Substitutions in a nanobody against ribosomal protein bS6

The target is small ribosomal subunit protein bS6 from a Nitrospirota bacterium: MSQLYESIFILRPTLADEDVQKALEKVKATAEKVGASVHRLENWGKKKLAYEVKQEKKGIYVQLQFNGNGAAVFELERLFRLDDSVLKFLTVKLDLLQQTAVSANPPVMEPEHGRV

The starting binder is a 126-residue nanobody: QVQLVESGGGLVQAGGSLRLSCAVSGRTFSVYGVGWFRQAPGKEREFVAGISRSNGSTYVADSAKGRFTISRDNAKNSVYLQMDSLKPEDTALYYCAAVTSKVSNPLFLEIAADYWGQGTQVTVSS

Predicted structure:
């Protein structure tokens, strides 16, 4: 049975916008390959890290929300772990109350990517 | 900007209780979660408990589960950590932290907290 997950992953702050876009597309493509349905993939931009990671004090935070199973989580986290541009990540299975909050949100989009 | 002020720390004997308070001020409308971290001397800081603004969901770390309870009072813009059955291993500097990104689960405070208090010392004597 498919479950709702949220991942936050943090990219190196020095990535060019094009490379950030490529990373987001790779994540989306990987999710689709393993049968996951991506509901949100949102770039929050550069933010201070909660603590220094790999000598960086800032990172580009990306929110990913998807429906999938344990295999999808495993493969997405494998992608994150192997990518040198990913400083840190965390994936959480959302409970019923948290799922209600996600369902109230608009469809998955990258608002900045599609702006005129 | 958000300011966090902790209080309630102190010295207590093992088995005792303390209640920590975190007063949140400034742009409080931007806060999506508040939680507690702790750091003992010579150890890495660890996430202890968090509470989400959106639905009040909570997380408590396994080391504290059953002993610590996190709660909030929105009218006072405050978050509390009730610590019962304290052990010497709970001795640490306890920090309040907030996340201003729109996270869905309080566990994300662990990686996304962006505002911090100065800390309040908890010392549990054996």
């Amino acid at each position: 049975m498919s479950q709702l997950y949220e991942s936050i992953f943090i990219l190196r702050p020095t990535l060019a916008d094009e490379d950030v876009q490529k990373a987001l597309e790779k994540v989306k493509a990987t999710a689709e390959k393993v049968g996951a349905s991506v509901h949100r993939l949102e770039n929050w931009g550069k933010k201070k890290l909660a603590y220094e990671v790999k000598q960086e004090k800032k990172g580009i935070y990306v929110q990913l929300q998807f429906n999938g199973n344990g295999a999808a989580v495993f493969e997405l986290e494998r992608l994150f772990r192997l990518d040198d541009s990913v400083l840190k990540f965390l994936t959480v299975k959302l409970d019923l109350l948290q799922q209600t909050a996600v369902s109230a949100n608009p469809p998955v989009m990258e608002p900045e990517h599609g702006r005129v | 900007q958000v300011q966090l002020v902790e209080s309630g720390g102190g010295l207590v004997q093992a088995g005792g209780s303390l209640r920590l308070s975190c007063a949140v001020s400034g742009r409080t409308f931007s806060v999506y979660g508040v939680g507690w971290f702790r750091q003992a001397p010579g150890k890495e800081r660890e996430f202890v408990a968090g509470i989400s603004r959106s639905n009040g969901s909570t997380y408590v770390a396994d080391s504290a589960k059953g002993r610590f309870t996190i709660s909030r009072d929105n009218a006072k813009n405050s978050v509390y950590l009730q610590m019962d059955s304290l052990k010497p291993e709970d001795t640490a500097l306890y920090y309040c932290a907030a996340v201003t990104s729109k996270v869905s689960n309080p566990l994300f405070l662990e990686i996304a907290a962006d505002y911090w208090g100065q800390g309040t010392q908890v010392t549990v004597s054996s």

Residues are numbered sequentially along each chain, with no antibody numbering scheme. Every structure and every change in binding here is computed rather than measured.

The site lies mostly on the target's strands, where hydrophobic I8, L90 and V92 sit alongside W44, Y61 and polar residues such as E6 and K47. The nanobody covers it with CDR3, while CDR2 reaches a target helix at Q98 and framework R45 hydrogen bonds to the backbone of target A50.

Under S101->N, in CDR3, predicted affinity goes up. Serine already rests against target W44 and hydrogen bonds to K47. Asparagine does both and also packs against K47, so its extra reach probably gives a closer fit without sacrificing the polar contact. This becomes the best design so far.

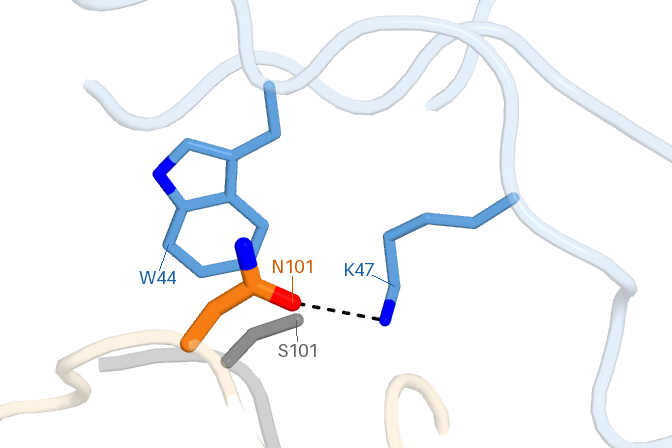
S101->N beside target W44 and K47, with the old side chain gray, the new one orange and target residues blue. In every panel, a dashed line is a polar contact in that particular model; a bond that most other predictions lack is treated as absent in the text.

With that design as the baseline, F108->N with A112->W sharply lowers predicted affinity. In CDR3, F108 lies across target E6, S7, I8, L90 and V92, and A112 sits against Y61. The variant cannot be placed reliably. Lost hydrophobic cover or crowding by tryptophan could each be responsible.

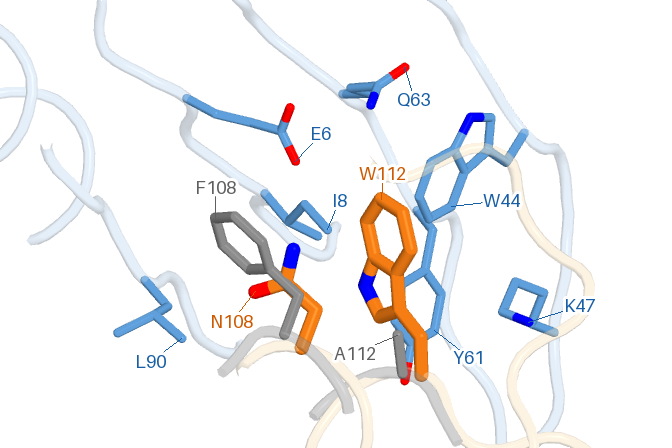
F108->N and A112->W laid onto the earlier pose, among target I8, W44, Y61 and L90.

Against the best design so far, S104->Y is predicted to bind far more weakly. This CDR3 serine hydrogen bonds to target E6 through both backbone and side chain, bonds to Q65 and touches L94. Tyrosine yields no dependable pose, which suggests that its ring cannot fit this small polar niche.

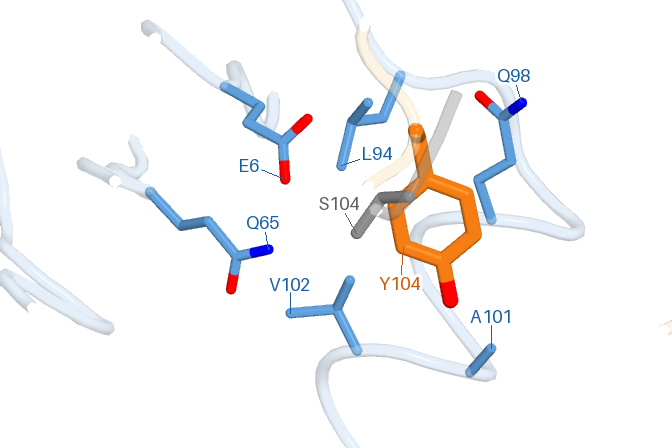
S104->Y with target E6, Q65, L94 and Q98.

For N101->K with N105->Y, both in CDR3, the computed verdict is much worse binding. Lysine still lies against target W44 and K47, but loses the hydrogen bond and brings a positive charge near K47. Tyrosine keeps target V92 but gives up asparagine's packing and hydrogen bond with Q98. The pose shifts, binder N55 leaves target L97, and the bonds from binder S57 and S104 to target Q98 and Q65 break. Neither substitution can be blamed alone.

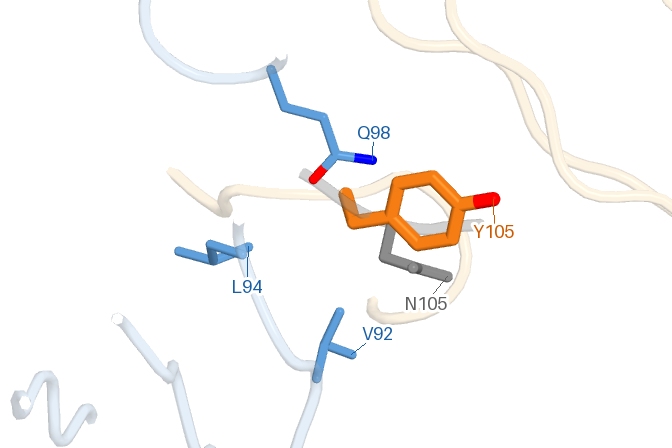
N105->Y beside target V92, L94 and Q98.

N101->W with F108->K gives what is expected to be a far worse binder. There is no trustworthy pose to inspect. Tryptophan may be too bulky beside target W44 and K47, while lysine would put a charge where phenylalanine covers I8, L90 and V92.

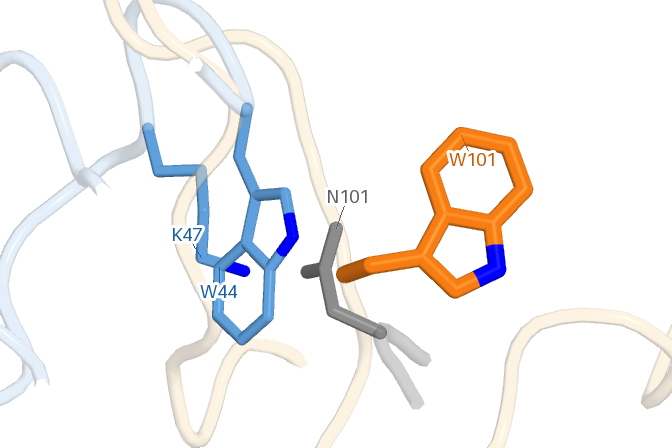
N101->W laid onto the earlier pose, beside target W44 and K47.

The calculation estimates that N55->S, in CDR2, leaves binding about the same. Asparagine leans on target L97, whereas the shorter serine only grazes L97 and Q98. That contact appears to contribute little, and the substitution is not kept.

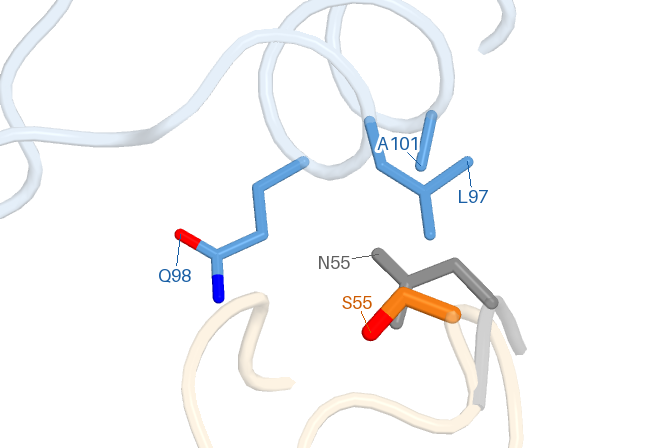
N55->S near target L97, Q98 and A101.

Under V103->I with N105->H, in CDR3, predicted affinity rises. Valine packs against target W44, while isoleucine only brushes E6, I8, W44 and Q63. Histidine stays against target V92 and Q98 without asparagine's hydrogen bond, and binder N55 loses its packing with L97. These contacts do not explain the gain, and neither substitution is tested alone. Both are carried forward, joining N101 in the best design so far.

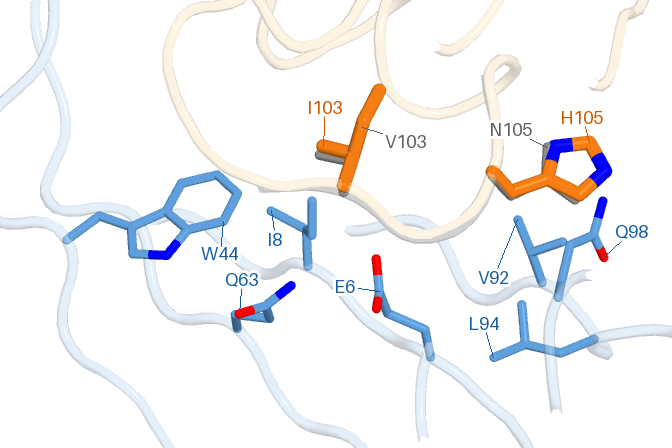
V103->I and N105->H with target W44, Q63, V92 and Q98.

From this new baseline, I111->N greatly lowers modelled affinity. The CDR3 isoleucine packs against target I8 and K88 while its backbone hydrogen bonds to Y61. Asparagine is similar in size but polar, and no convincing pose emerges, so hydrophobic packing probably helps anchor this part of the loop.

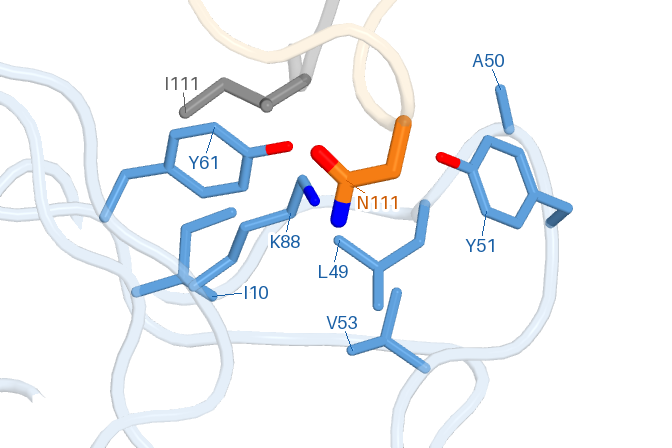
I111->N among target I10, Y51, Y61 and K88.

Compared with the best design so far, N55->P with A113->G is far weaker in the prediction. In CDR2, proline turns a glancing contact with target L97 into packing. In CDR3, glycine loses alanine's light touch on target K48 and A50. The nanobody shifts, bringing its I103 onto target W44 and taking its L107 off V92. Proline may distort one loop or glycine may loosen the other, and this design cannot distinguish the two.

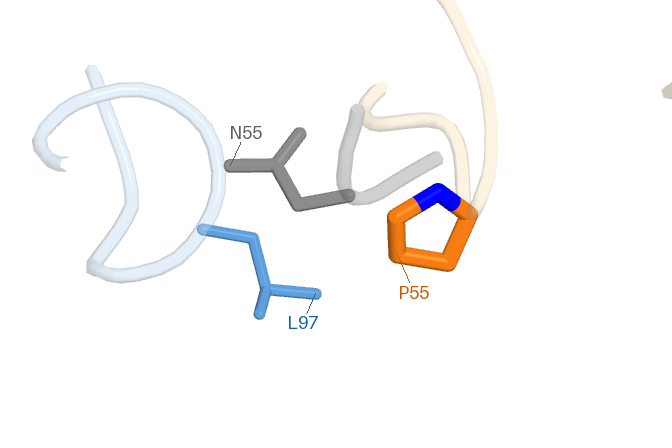
N55->P beside target L97, with the old binder laid onto the new pose.

The computed verdict on F108->D is much poorer binding. The variant has no reliable placement, and here the substitution at 108 stands alone. Aspartate would remove the ring from target I8, L90 and V92 and put a negative charge near E6, both likely to be costly.

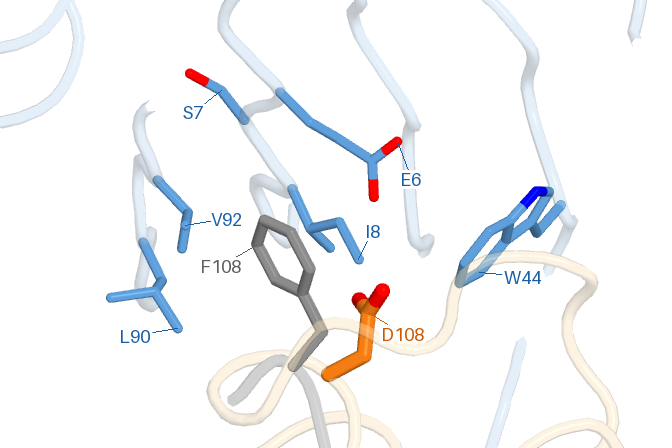
F108->D laid onto the earlier pose, with target E6, I8, L90 and V92.

N101->I with S104->E is expected to make a much worse binder. Isoleucine packs against target W44, K47 and now Y61, but its side chain cannot hydrogen bond. Glutamate keeps the backbone bond to target E6 and the contact with L94, but loses serine's side-chain bonds and presses an acid against E6. The pose moves: binder T100 bonds to target K47, binder K102 meets W44, and binder L107 leaves V92. Charge repulsion is a plausible cause, though either substitution may contribute.

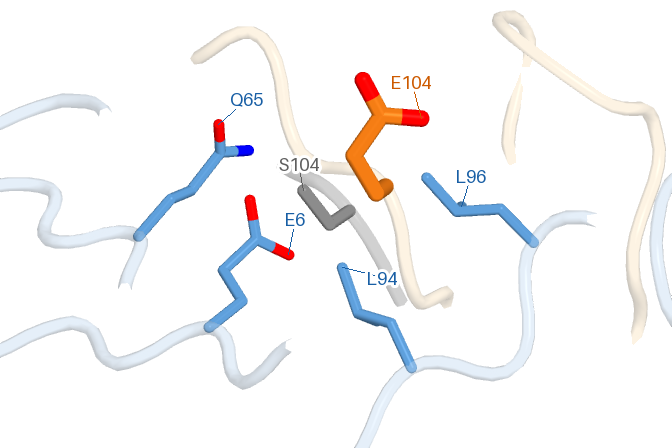
S104->E with target E6, Q65 and L94, the old binder laid onto the new pose.

By the model's estimate, S54->H with S57->E, both in CDR2, does not appreciably change binding. Position 54 skims target A101 with either side chain. S57 by now only grazes target Q98, and glutamate packs and hydrogen bonds there, but also approaches the like charge of target D95. Binder S104 loses its bond to Q65. Gains and losses may cancel, and the pair is not kept.

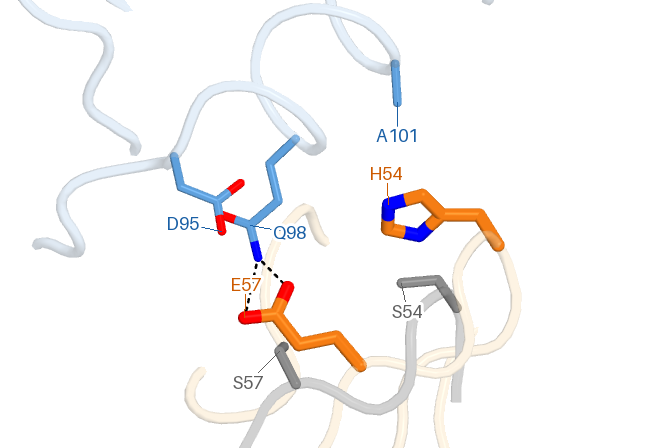
S54->H and S57->E near target D95, Q98 and A101.

Under F108->L, predicted affinity holds steady. Leucine loses target S7 but still covers E6, I8, L90 and V92. Binder I111 gains target I10 and F89, binder N55 regains L97, and binder L107 leaves L90. A sizeable hydrophobic side chain seems sufficient here, even without a ring. The best design so far retains F108.

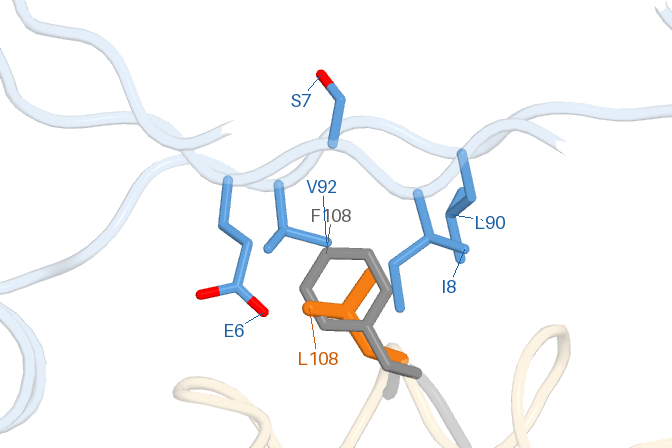
F108->L with target E6, S7, I8, L90 and V92.

Relative to the best design so far, N101->S with I111->D steeply lowers predicted affinity. No credible pose is found. Serine undoes the earlier gain beside target W44 and K47, and aspartate replaces the hydrophobic side chain against I8 and K88. The result of I111->N makes 111 the likelier culprit, although this pair does not isolate it.

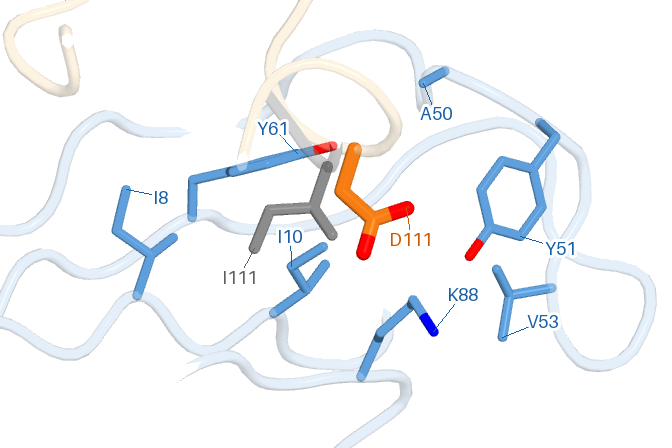
I111->D laid onto the earlier pose, among target I8, I10, Y61 and K88.

K102->N, in CDR3, is computed to be about equivalent to the best design so far. The hydrogen bond to target Q63 comes from the backbone and survives, which probably explains the tolerance. The pose shifts and binder S104 loses its bond to Q65 without evident cost. K102 stays.

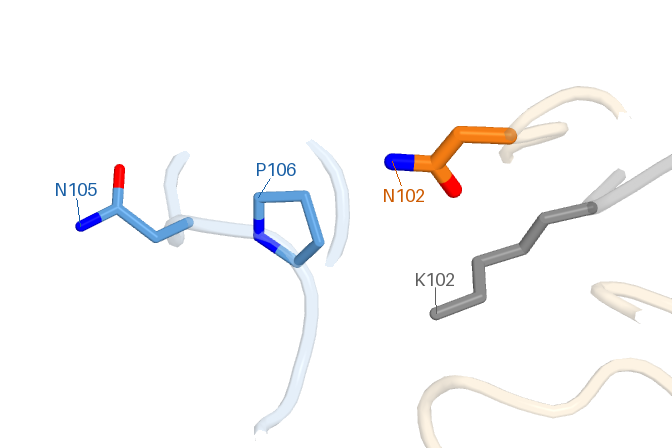
K102->N near the target's N105 and P106.

For S57->Q, the modelled verdict is steady binding. Glutamine reaches far enough to pack against target Q98, which serine hardly meets, while binder S104 again loses its bond to Q65. More contact with this helix brings no apparent net benefit, and S57 stays.

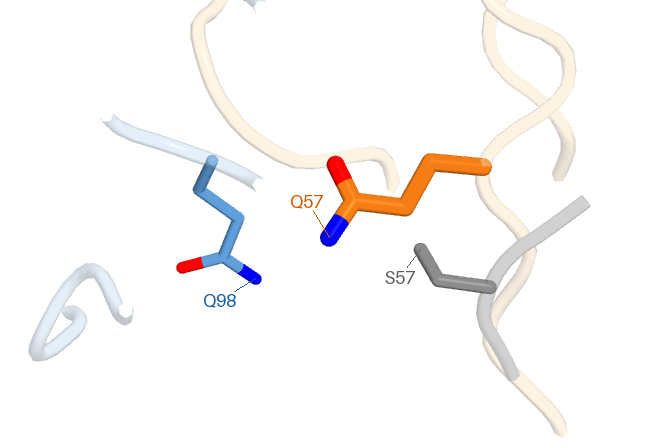
S57->Q beside target Q98.

N101->P is predicted to give a worse binder. Proline preserves the packing against target W44 and K47, and binder N55 regains L97, but the hydrogen bond to K47 is gone. That loss, perhaps together with proline's constraint on the backbone, is the likely cost.

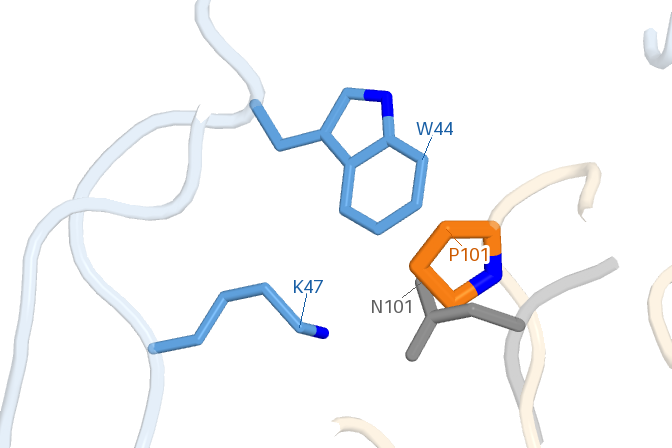
N101->P beside target W44 and K47.

The model estimates that F108->Y greatly diminishes binding. Tyrosine retains the packing with target E6, I8, L90 and V92, loses S7, and adds hydrogen bonds to the backbone of E6 and V92. Binder N55 regains L97, but binder S104 loses its backbone bond to E6. Accommodating the hydroxyl may disturb the loop's seating, though the contacts explain so large a drop only in part.

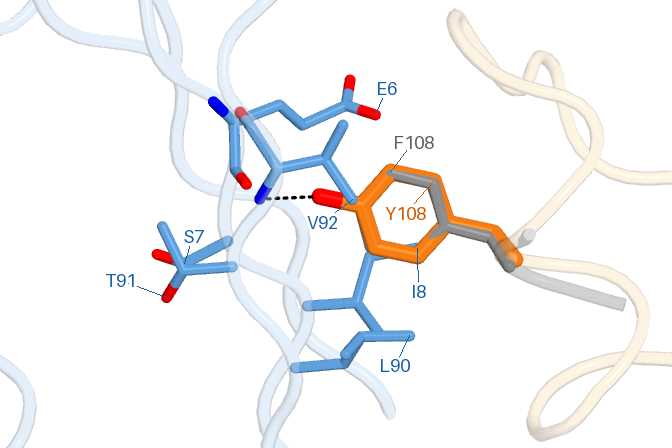
F108->Y with target E6, I8, L90, T91 and V92.

The best design overall carries S101->N, V103->I and N105->H. It has a confidently modelled interface and is predicted to bind far better than the start: QVQLVESGGGLVQAGGSLRLSCAVSGRTFSVYGVGWFRQAPGKEREFVAGISRSNGSTYVADSAKGRFTISRDNAKNSVYLQMDSLKPEDTALYYCAAVTNKISHPLFLEIAADYWGQGTQVTVSS

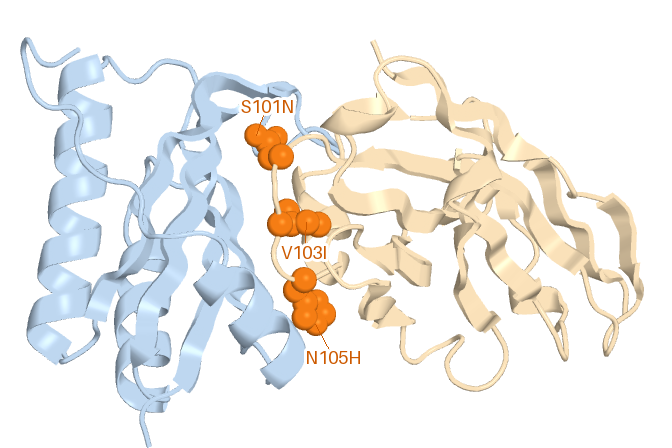
The final complex, with the target pale blue, the binder pale orange and the side chains that differ from the start as orange spheres.

For this target, the predictions favor a CDR3 that lays hydrophobic side chains on the strands and places compact polar ones beside them. Binder position 108 suits phenylalanine or leucine over target I8, L90 and V92, and 111 suits isoleucine against I8 and K88. Serine is favored at 104, bonded to target E6, and asparagine at 101, where it both packs and hydrogen bonds at K47. Binder I103 and H105 are favored as a pair. The salt bridge from binder D114 to target K47 and the framework contacts with target A50 are present but untested.

The predictions tolerate several changes at binder 54, 55, 57 and 102 without rewarding them, and the bond from S104 to target Q65 seems dispensable. They argue against polar or charged side chains at 108 and 111, including tyrosine at 108, against bulk and possibly negative charge at 104, and against proline at 101.